# Mutating a nanobody against a DUF6883 domain-containing protein

The target is a DUF6883 domain-containing protein: MNINFLPNADKAQVGHEKIIKYLLSESHPDGRAKAVFFIKSGFTVKQWDVLAESLRKHGIIYPVVKTVKSEYGVRYCIEGPIETPNGSNPNIRTVWIVEEGCTKPRLITAYPVRRKE

The starting nanobody, numbered sequentially along its chain: EVQLVESGGGLVQPGRSLTLSCAASGFTVSTNLMGWYRQAPGKQRELVAAILRDYTRIADSVKGRFTISRDNAKNSIYLQMNSLRPEDTALYYCAAYGGAGGSDYWGQGTQVTVSS

A model of the two together, with the target as the first chain:
Amino acid sequence: MNINFLPNADKAQVGHEKIIKYLLSESHPDGRAKAVFFIKSGFTVKQWDVLAESLRKHGIIYPVVKTVKSEYGVRYCIEGPIETPNGSNPNIRTVWIVEEGCTKPRLITAYPVRRKE
Amino acid sequence: EVQLVESGGGLVQPGRSLTLSCAASGFTVSTNLMGWYRQAPGKQRELVAAILRDYTRIADSVKGRFTISRDNAKNSIYLQMNSLRPEDTALYYCAAYGGAGGSDYWGQGTQVTVSS
């Protein structure tokens, strides 16, 4: 049974600016749909750290479903239900990068996905 | 106040088994991410096992030998360690990952020493 997990997941980083200016920003041109989704799930900018913690937990416990190598590092896609304030706990994909020369993963993005039963 | 109290560590011979316990107070084990970590002298802390609801993760280095479990009635998690090896020697920590507000909580650790 070979299940791949995010390397160094317990040290994974979810940036304040990633949350405030992207994942919870309805004015961000590339992130608006994601922000609508997370706000509807009960996350707020005022308590940005709640989303950050839910994303970090997601990256720790769920397996990698896809890995993409590049000159800038390795990207890991992880899928599973995220804990949400409204209790809906929808299935999402989180995308992490371990940059070339680094050991700690950093969150790139997160968005809803359909879970295969 | 959140408290995590580890127990069950000790000196054991290679090949033997040991069960670590972590009792939580001020924190609900059944709905939150819990984990076991270890730190050997001169090494970085590493994740050994984690549990969230009905999902578990076991580190590759101990897969097949260690098992994590939870007892909701006792608000506790356990680490069953079988076929212990000298390289499993470390200080083992229970960790809880907080909800809103994002604080991580750590126990004081329990020492496991595997030596002939």
């Amino acid at each position: 049974m070979n299940i791949n997990f995010l390397p160094n997941a317990d040290k994974a980083q979810v940036g304040h600016e990633k949350i405030i200016k992207y994942l919870l920003s309805e004015s961000h041109p590339d992130g608006r749909a994601k922000a609508v989704f997370f706000i509807k799930s009960g996350f707020t900018v005022k308590q940005w750290d709640v989303l950050a913690e839910s994303l970090r937990k997601h990256g720790i416990i769920y397996p990698v479903v896809k890995t993409v190598k590049s000159e800038y590092g390795v990207r890991y896609c992880i899928e599973g239900p995220i804990e949400t304030p409204n209790g809906s706990n929808p299935n999402i994909r989180t995308v992490w990068i371990v940059e070339e020369g680094c050991t700690k993963p950093r969150l790139i993005t997160a968005y809803p996905v359909r879970r295969k039963e | 106040e959140v408290q995590l109290v580890e127990s069950g560590g000790g000196l054991v011979q290679p090949g033997r088994s040991l069960t670590l316990s972590c009792a939580a107070s001020g924190f609900t084990v059944s709905t939150n991410l819990m984990g076991w970590y270890r730190q050997a002298p001169g090494k970085q802390r590493e994740l050994v096992a984690a549990i969230l609801r009905d999902y578990t993760r076991i580190a590759d280095s101990v897969k097949g030998r260690f098992t994590i479990s939870r007892d909701n009635a006792k608000n506790s998690i356990y680490l069953q360690m079988n076929s212990l090896r000298p390289e499993d020697t470390a200080l083992y920590y229970c960790a809880a990952y907080g909800g809103a507000g994002g604080s991580d909580y750590w126990g004081q650790g329990t020492q496991v020493t595997v030596s002939s």

All structures and effects described here are predicted rather than measured, and real binding may differ.

## Round 1: L33F

The binder's L33, in CDR1, rests against target residues K57, I60 and I61. With phenylalanine in its place, the modelled interface deteriorates. No reliable binding pose emerges, perhaps because the ring is too bulky to sit against this helix.

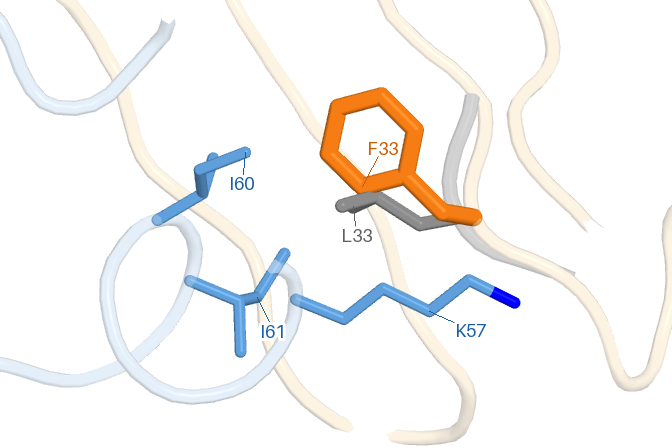
L33F beside target K57, I60 and I61, with the old side chain in gray, the new one in orange and the target's residues in blue. Only one of the repeated predictions is pictured each time, with dashes for its possible hydrogen bonds; the text goes by what most predictions agree on, which may be fewer bonds.

## Round 2: A50H

Histidine replaces the binder's A50, a CDR2 residue that just grazes target I61. The mutation is expected to reduce affinity. The nanobody's placement becomes uncertain, suggesting there is little room beyond alanine's methyl group.

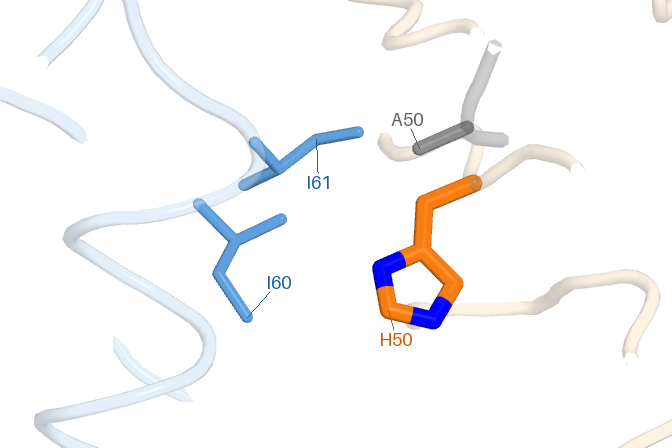
A50H with target I60 and I61.

## Round 3: G98E

In CDR3, the binder's G98 lightly brushes target E53 and K57. When it becomes glutamate, the modelled interface deteriorates. There is no dependable pose to inspect, but repulsion from target E53 or the loss of glycine's flexibility could be responsible.

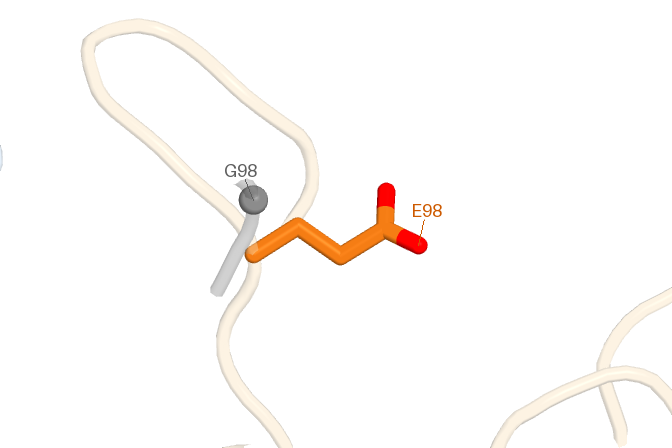
G98E, with no target residue close enough to be drawn.

## Round 4: A50F

This round puts phenylalanine at the binder's A50, on the fringe of target I61. Predicted affinity falls, and no convincing complex forms. A nonpolar ring fails as the polar one did, which points to size as the problem.

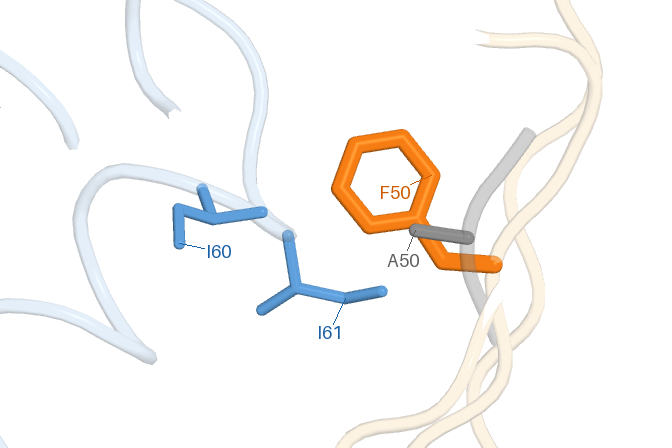
A50F with target I60 and I61.

## Round 5: R53D

The binder's R53, in CDR2, forms a salt bridge with target E83, and aspartate reverses its charge. The modelled interface deteriorates. The pose is unresolved, plausibly because an attraction has become a repulsion. The starting design remains the parent.

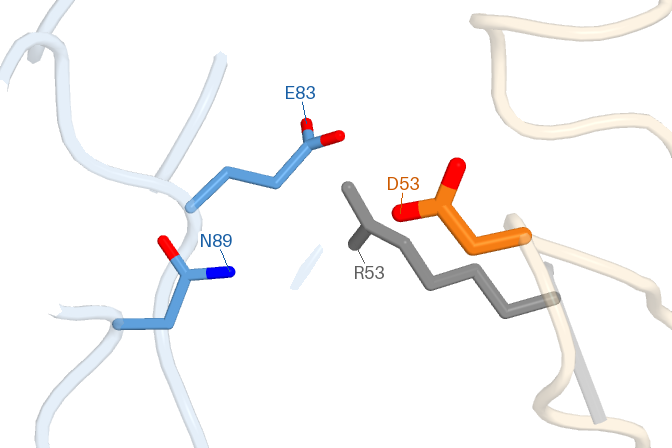
R53D with target E83 and N89.

## Round 6: R57N

Asparagine replaces the binder's R57, a CDR2 residue that lies against target F5 and hydrogen bonds to the backbone of target L6 and I60. The modelled interface improves greatly, and this variant becomes the parent.

N57 hydrogen bonds to the backbone of target N4 and I61 while nestling against F5 and I61. Nearby, the binder's L47 and A50 now meet target F5, and its I58 backbone bonds to target N4. The shorter side chain probably lets this face of the nanobody settle closer while still offering polar partners to the target's backbone.

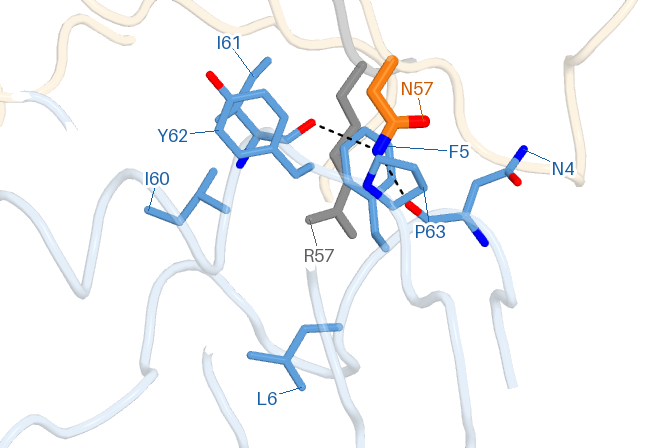
R57N among target N4, F5, L6, I60, I61, Y62 and P63.

## Round 7: A50M

The binder's A50, now in contact with target F5, becomes methionine. This is expected to reduce affinity sharply, and no trustworthy pose remains. Even a flexible side chain seems too large here, in keeping with the histidine and phenylalanine results.

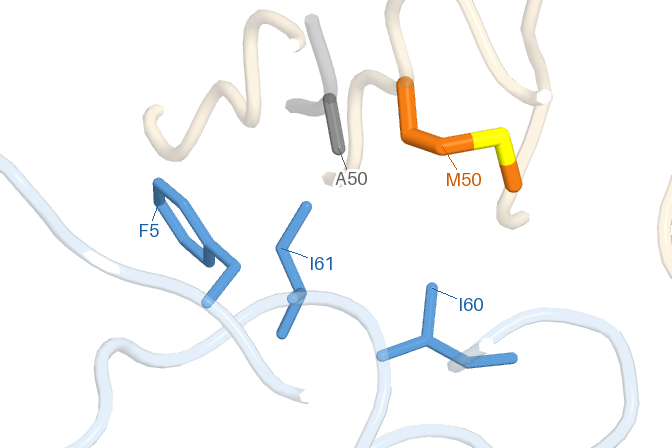
A50M with target F5, I60 and I61.

## Round 8: Y97D

The binder's Y97, in CDR3, leans on target I60. On changing it to aspartate, the modelled interface deteriorates.

D97 forms a salt bridge with target R56 but sits near the like-charged E53 and gives up the I60 contact. Elsewhere, binder A100 reaches target D49, while hydrogen bonds from binder N57 to target I61 and binder G98 to target K57 disappear. The new ion pair apparently cannot make up for the missing ring.

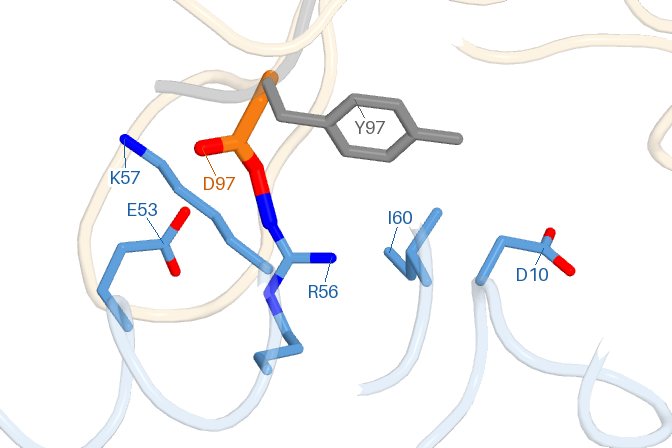
Y97D with target D10, E53, R56, K57 and I60.

## Round 9: T31L

Leucine replaces the binder's T31, a CDR1 residue that only skims target E83. Predicted affinity is essentially unchanged, so the parent stays. L31 finds no lasting partner, suggesting that this position lies outside the working interface.

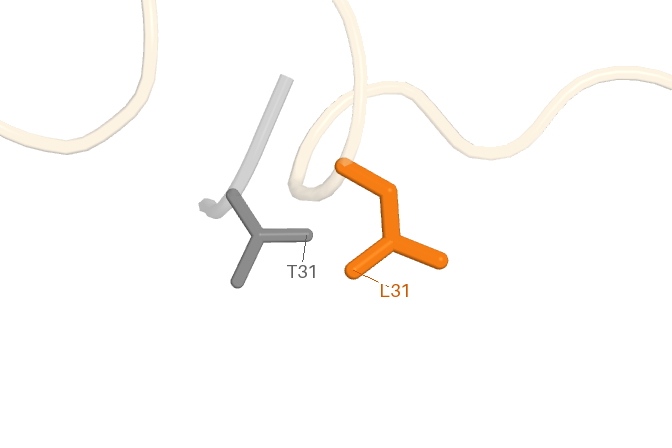
T31L, with no target residue near enough to show.

## Round 10: Y97W

The binder's Y97, lying against target I60, becomes tryptophan. The modelled interface holds about level, and the mutation is not kept.

W97 preserves the I60 contact, so another aromatic ring seems able to do the job. Binder N57 loses its hydrogen bond to target I61, while binder D104 no longer sits near the like-charged target E53, changes that may offset each other.

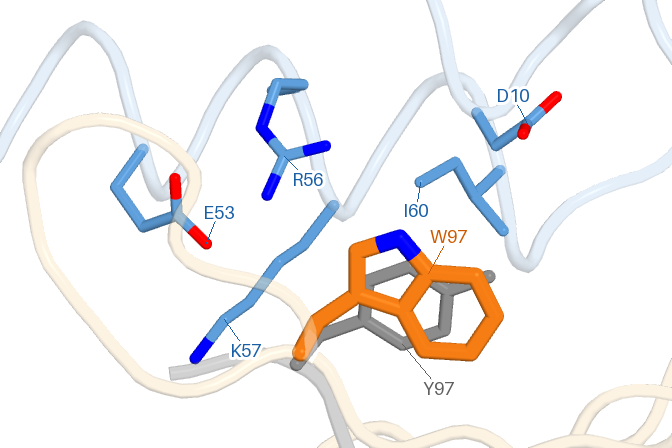
Y97W with target D10, E53, R56, K57 and I60.

## Round 11: R53Y

Tyrosine takes the place of the binder's R53, the salt bridge partner of target E83. The swap is expected to reduce affinity. Y53 hardly reaches E83, and together with the aspartate result this suggests that the positive charge matters.

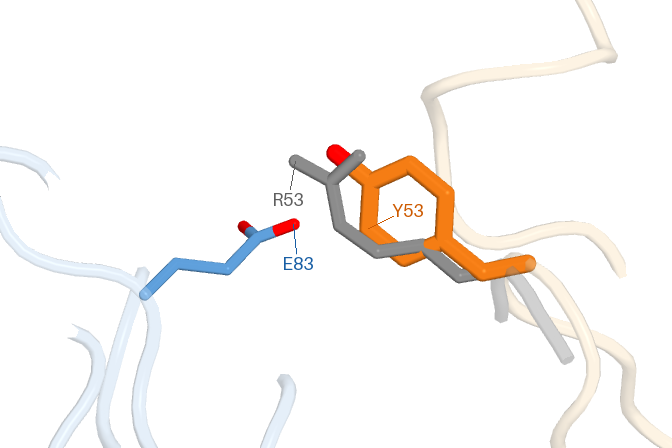
R53Y with target E83.

## Round 12: G101V

The binder's G101, in CDR3, makes only glancing contact with target D49. With valine here, the modelled interface improves, and G101V joins R57N in the parent.

V101 merely brushes target A12 and R56. Binder G98 loses its backbone hydrogen bond to target K57, and binder D104 is relieved of its closeness to target E53. These contacts do not clearly explain the gain, though valine may restrict the loop to a more useful shape.

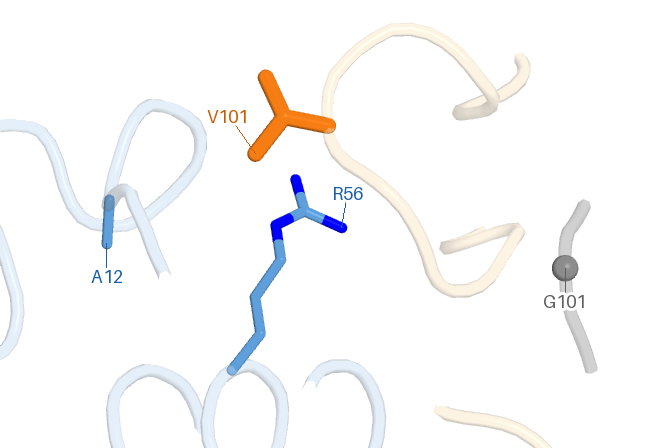
G101V near target A12 and R56, with the old binder laid onto the new pose.

## Round 13: S103F

Phenylalanine replaces the binder's S103, a CDR3 residue with no consistent target contact. The mutation is expected to enhance affinity and is carried forward.

F103 lies against target D10, which also gains a hydrogen bond from the binder's framework Y37. Binder N57 shifts a hydrogen bond from the backbone of target I61 to that of I60 and presses against I61. Binder D104 loses its salt bridge with target R56, but the fuller contact around D10 seems to outweigh that.

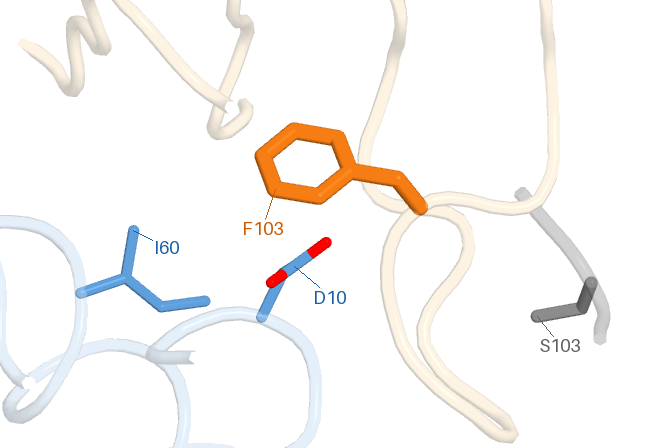
S103F near target D10 and I60, with the old binder laid onto the new pose.

## Round 14: Y97I

In the current parent, the binder's Y97 hydrogen bonds to target E53 and R56 and lies across E53, K57 and I60. When isoleucine replaces it, the modelled interface deteriorates.

I97 retains only the I60 contact. Neighbouring CDR3 residues pick up contacts with target D49, E53 and K57, but binder Y37 and N57 lose hydrogen bonds to target D10 and Y62, and binder A50 parts from target F5. A compact hydrophobic group probably covers too little of the helix.

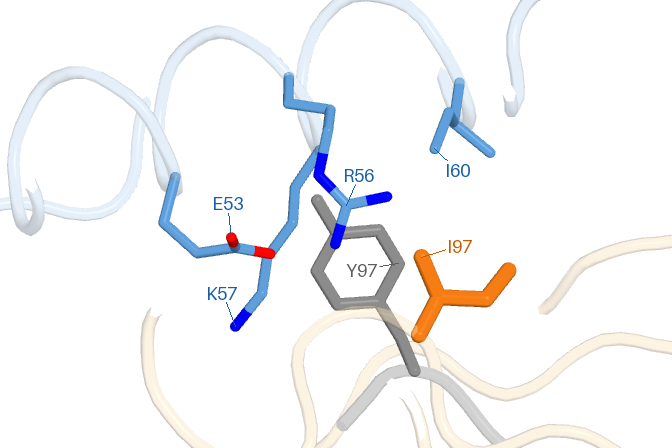
Y97I with target E53, R56, K57 and I60.

## Round 15: F103P

The binder's F103, which sits against target D10, becomes proline. Predicted affinity drops steeply.

P103 scarcely reaches D10. The hydrogen bonds from binder Y37 to target D10 and binder N57 to target Y62 vanish, as does the packing of binder Y97 against target E53. Beyond removing the aromatic ring, proline may distort the CDR3 backbone.

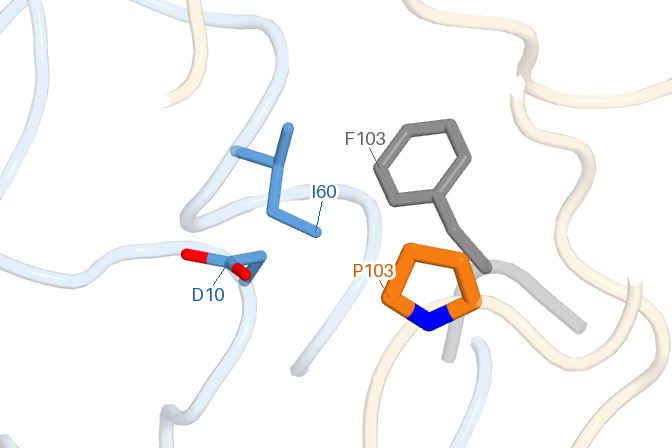
F103P with target D10 and I60.

## Round 16: F103Y

Tyrosine adds a hydroxyl to the binder's F103, the ring beside target D10. The modelled interface deteriorates.

Y103 holds no stable contact, and binder Y37 loses its hydrogen bond to D10. Binder Y55 and N57 trade contacts with target P81 and I60, respectively, for I61. The hydroxyl may lack the room or the partner it would need for the ring to stay in place.

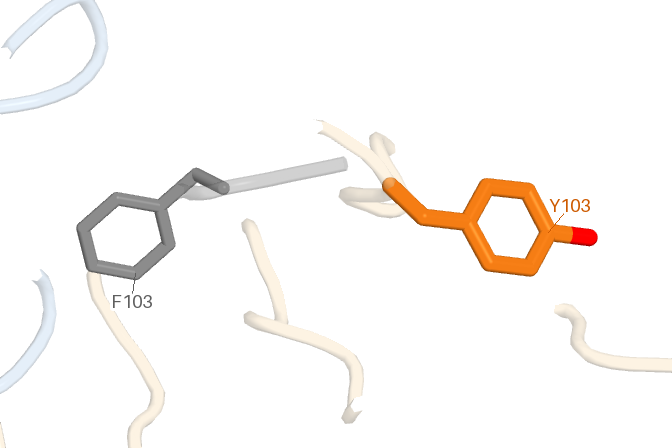
F103Y, with the old binder laid onto the new pose and no target residue close enough to be drawn.

## Round 17: N57R

The binder's N57 touches target F5 and I61 and hydrogen bonds to the backbone of target I60 and Y62. Restoring the starting arginine is expected to reduce affinity greatly.

R57 still meets target F5 and bonds to the backbone of L6 and I60, but the pose shifts. Binder A59 comes away from target F5, and binder F103 from target D10. The long side chain appears to make its own contacts at the expense of others.

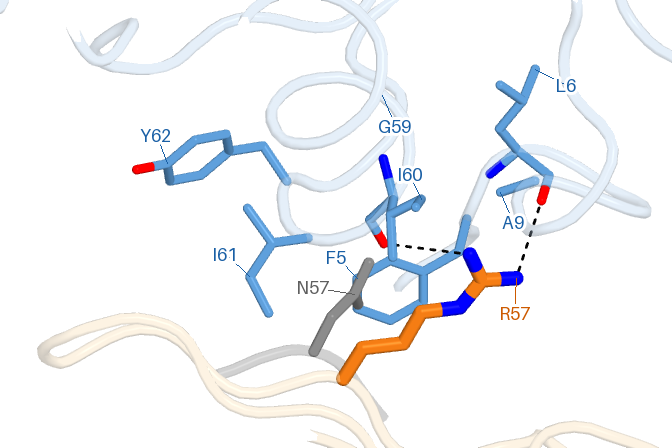
N57R among target F5, L6, A9, G59, I60, I61 and Y62.

## Round 18: Y97F

Phenylalanine removes the hydroxyl from the binder's Y97, which hydrogen bonds to target E53 and R56 and also touches K57 and I60. Predicted affinity stays about the same, and the parent keeps tyrosine.

F97 spreads over target E53, R56, K57 and I60, although binder N57 loses its bond to target Y62. The ring therefore seems to matter more than the hydroxyl.

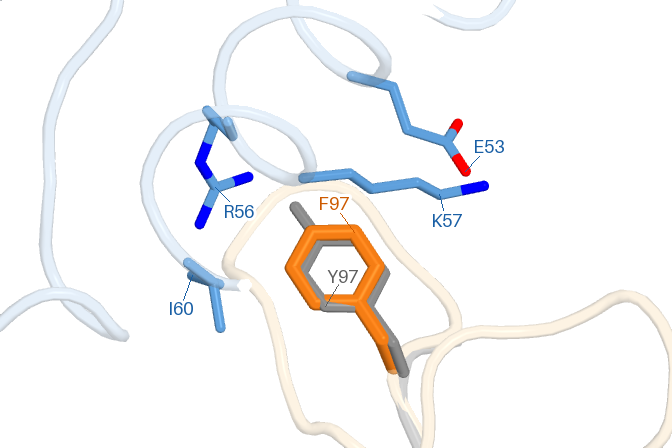
Y97F with target E53, R56, K57 and I60.

## The best design: R57N/G101V/S103F

The top-ranked variant carries R57N/G101V/S103F. Its interface is predicted with confidence and is greatly improved over the start.

Its sequence is: EVQLVESGGGLVQPGRSLTLSCAASGFTVSTNLMGWYRQAPGKQRELVAAILRDYTNIADSVKGRFTISRDNAKNSIYLQMNSLRPEDTALYYCAAYGGAVGFDYWGQGTQVTVSS

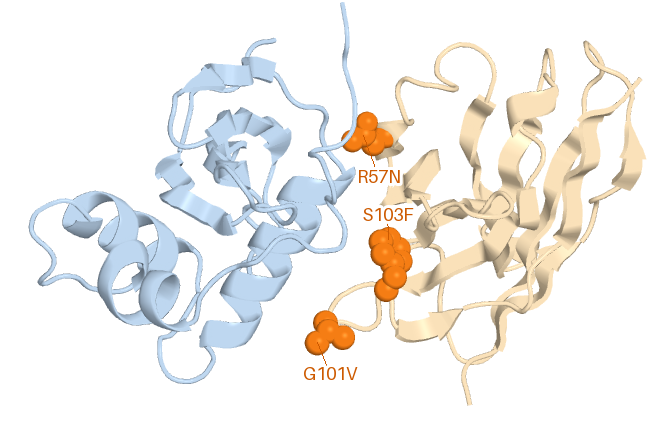
The whole final complex, with the target in pale blue, the binder in pale orange and the R57N/G101V/S103F side chains as orange spheres.

## What this target wants from a binder

The predictions favor a close fit over target F5, I60 and I61, supplied by the binder's L33, L47, A50, L52, N57 and A59, with binder Y55 covering target Y62 and P81. The largest gain comes from asparagine at binder position 57, whose short polar side chain bonds to the target's backbone.

Around that core, they favor a positive charge at binder position 53 for target E83, and an aromatic ring at 97 against the target helix, where tyrosine, phenylalanine and tryptophan all serve. Phenylalanine is the best residue tried at binder position 103, joining Y37 at target D10. Valine at 101 helps for less obvious reasons.

The binder changes to avoid, by these predictions, are extra bulk at 33 or 50, arginine at 57, acidic residues at 53, 97 or 98, and tyrosine or proline at 103. Giving up the charge at 53 or the ring at 97 is also expected to reduce affinity.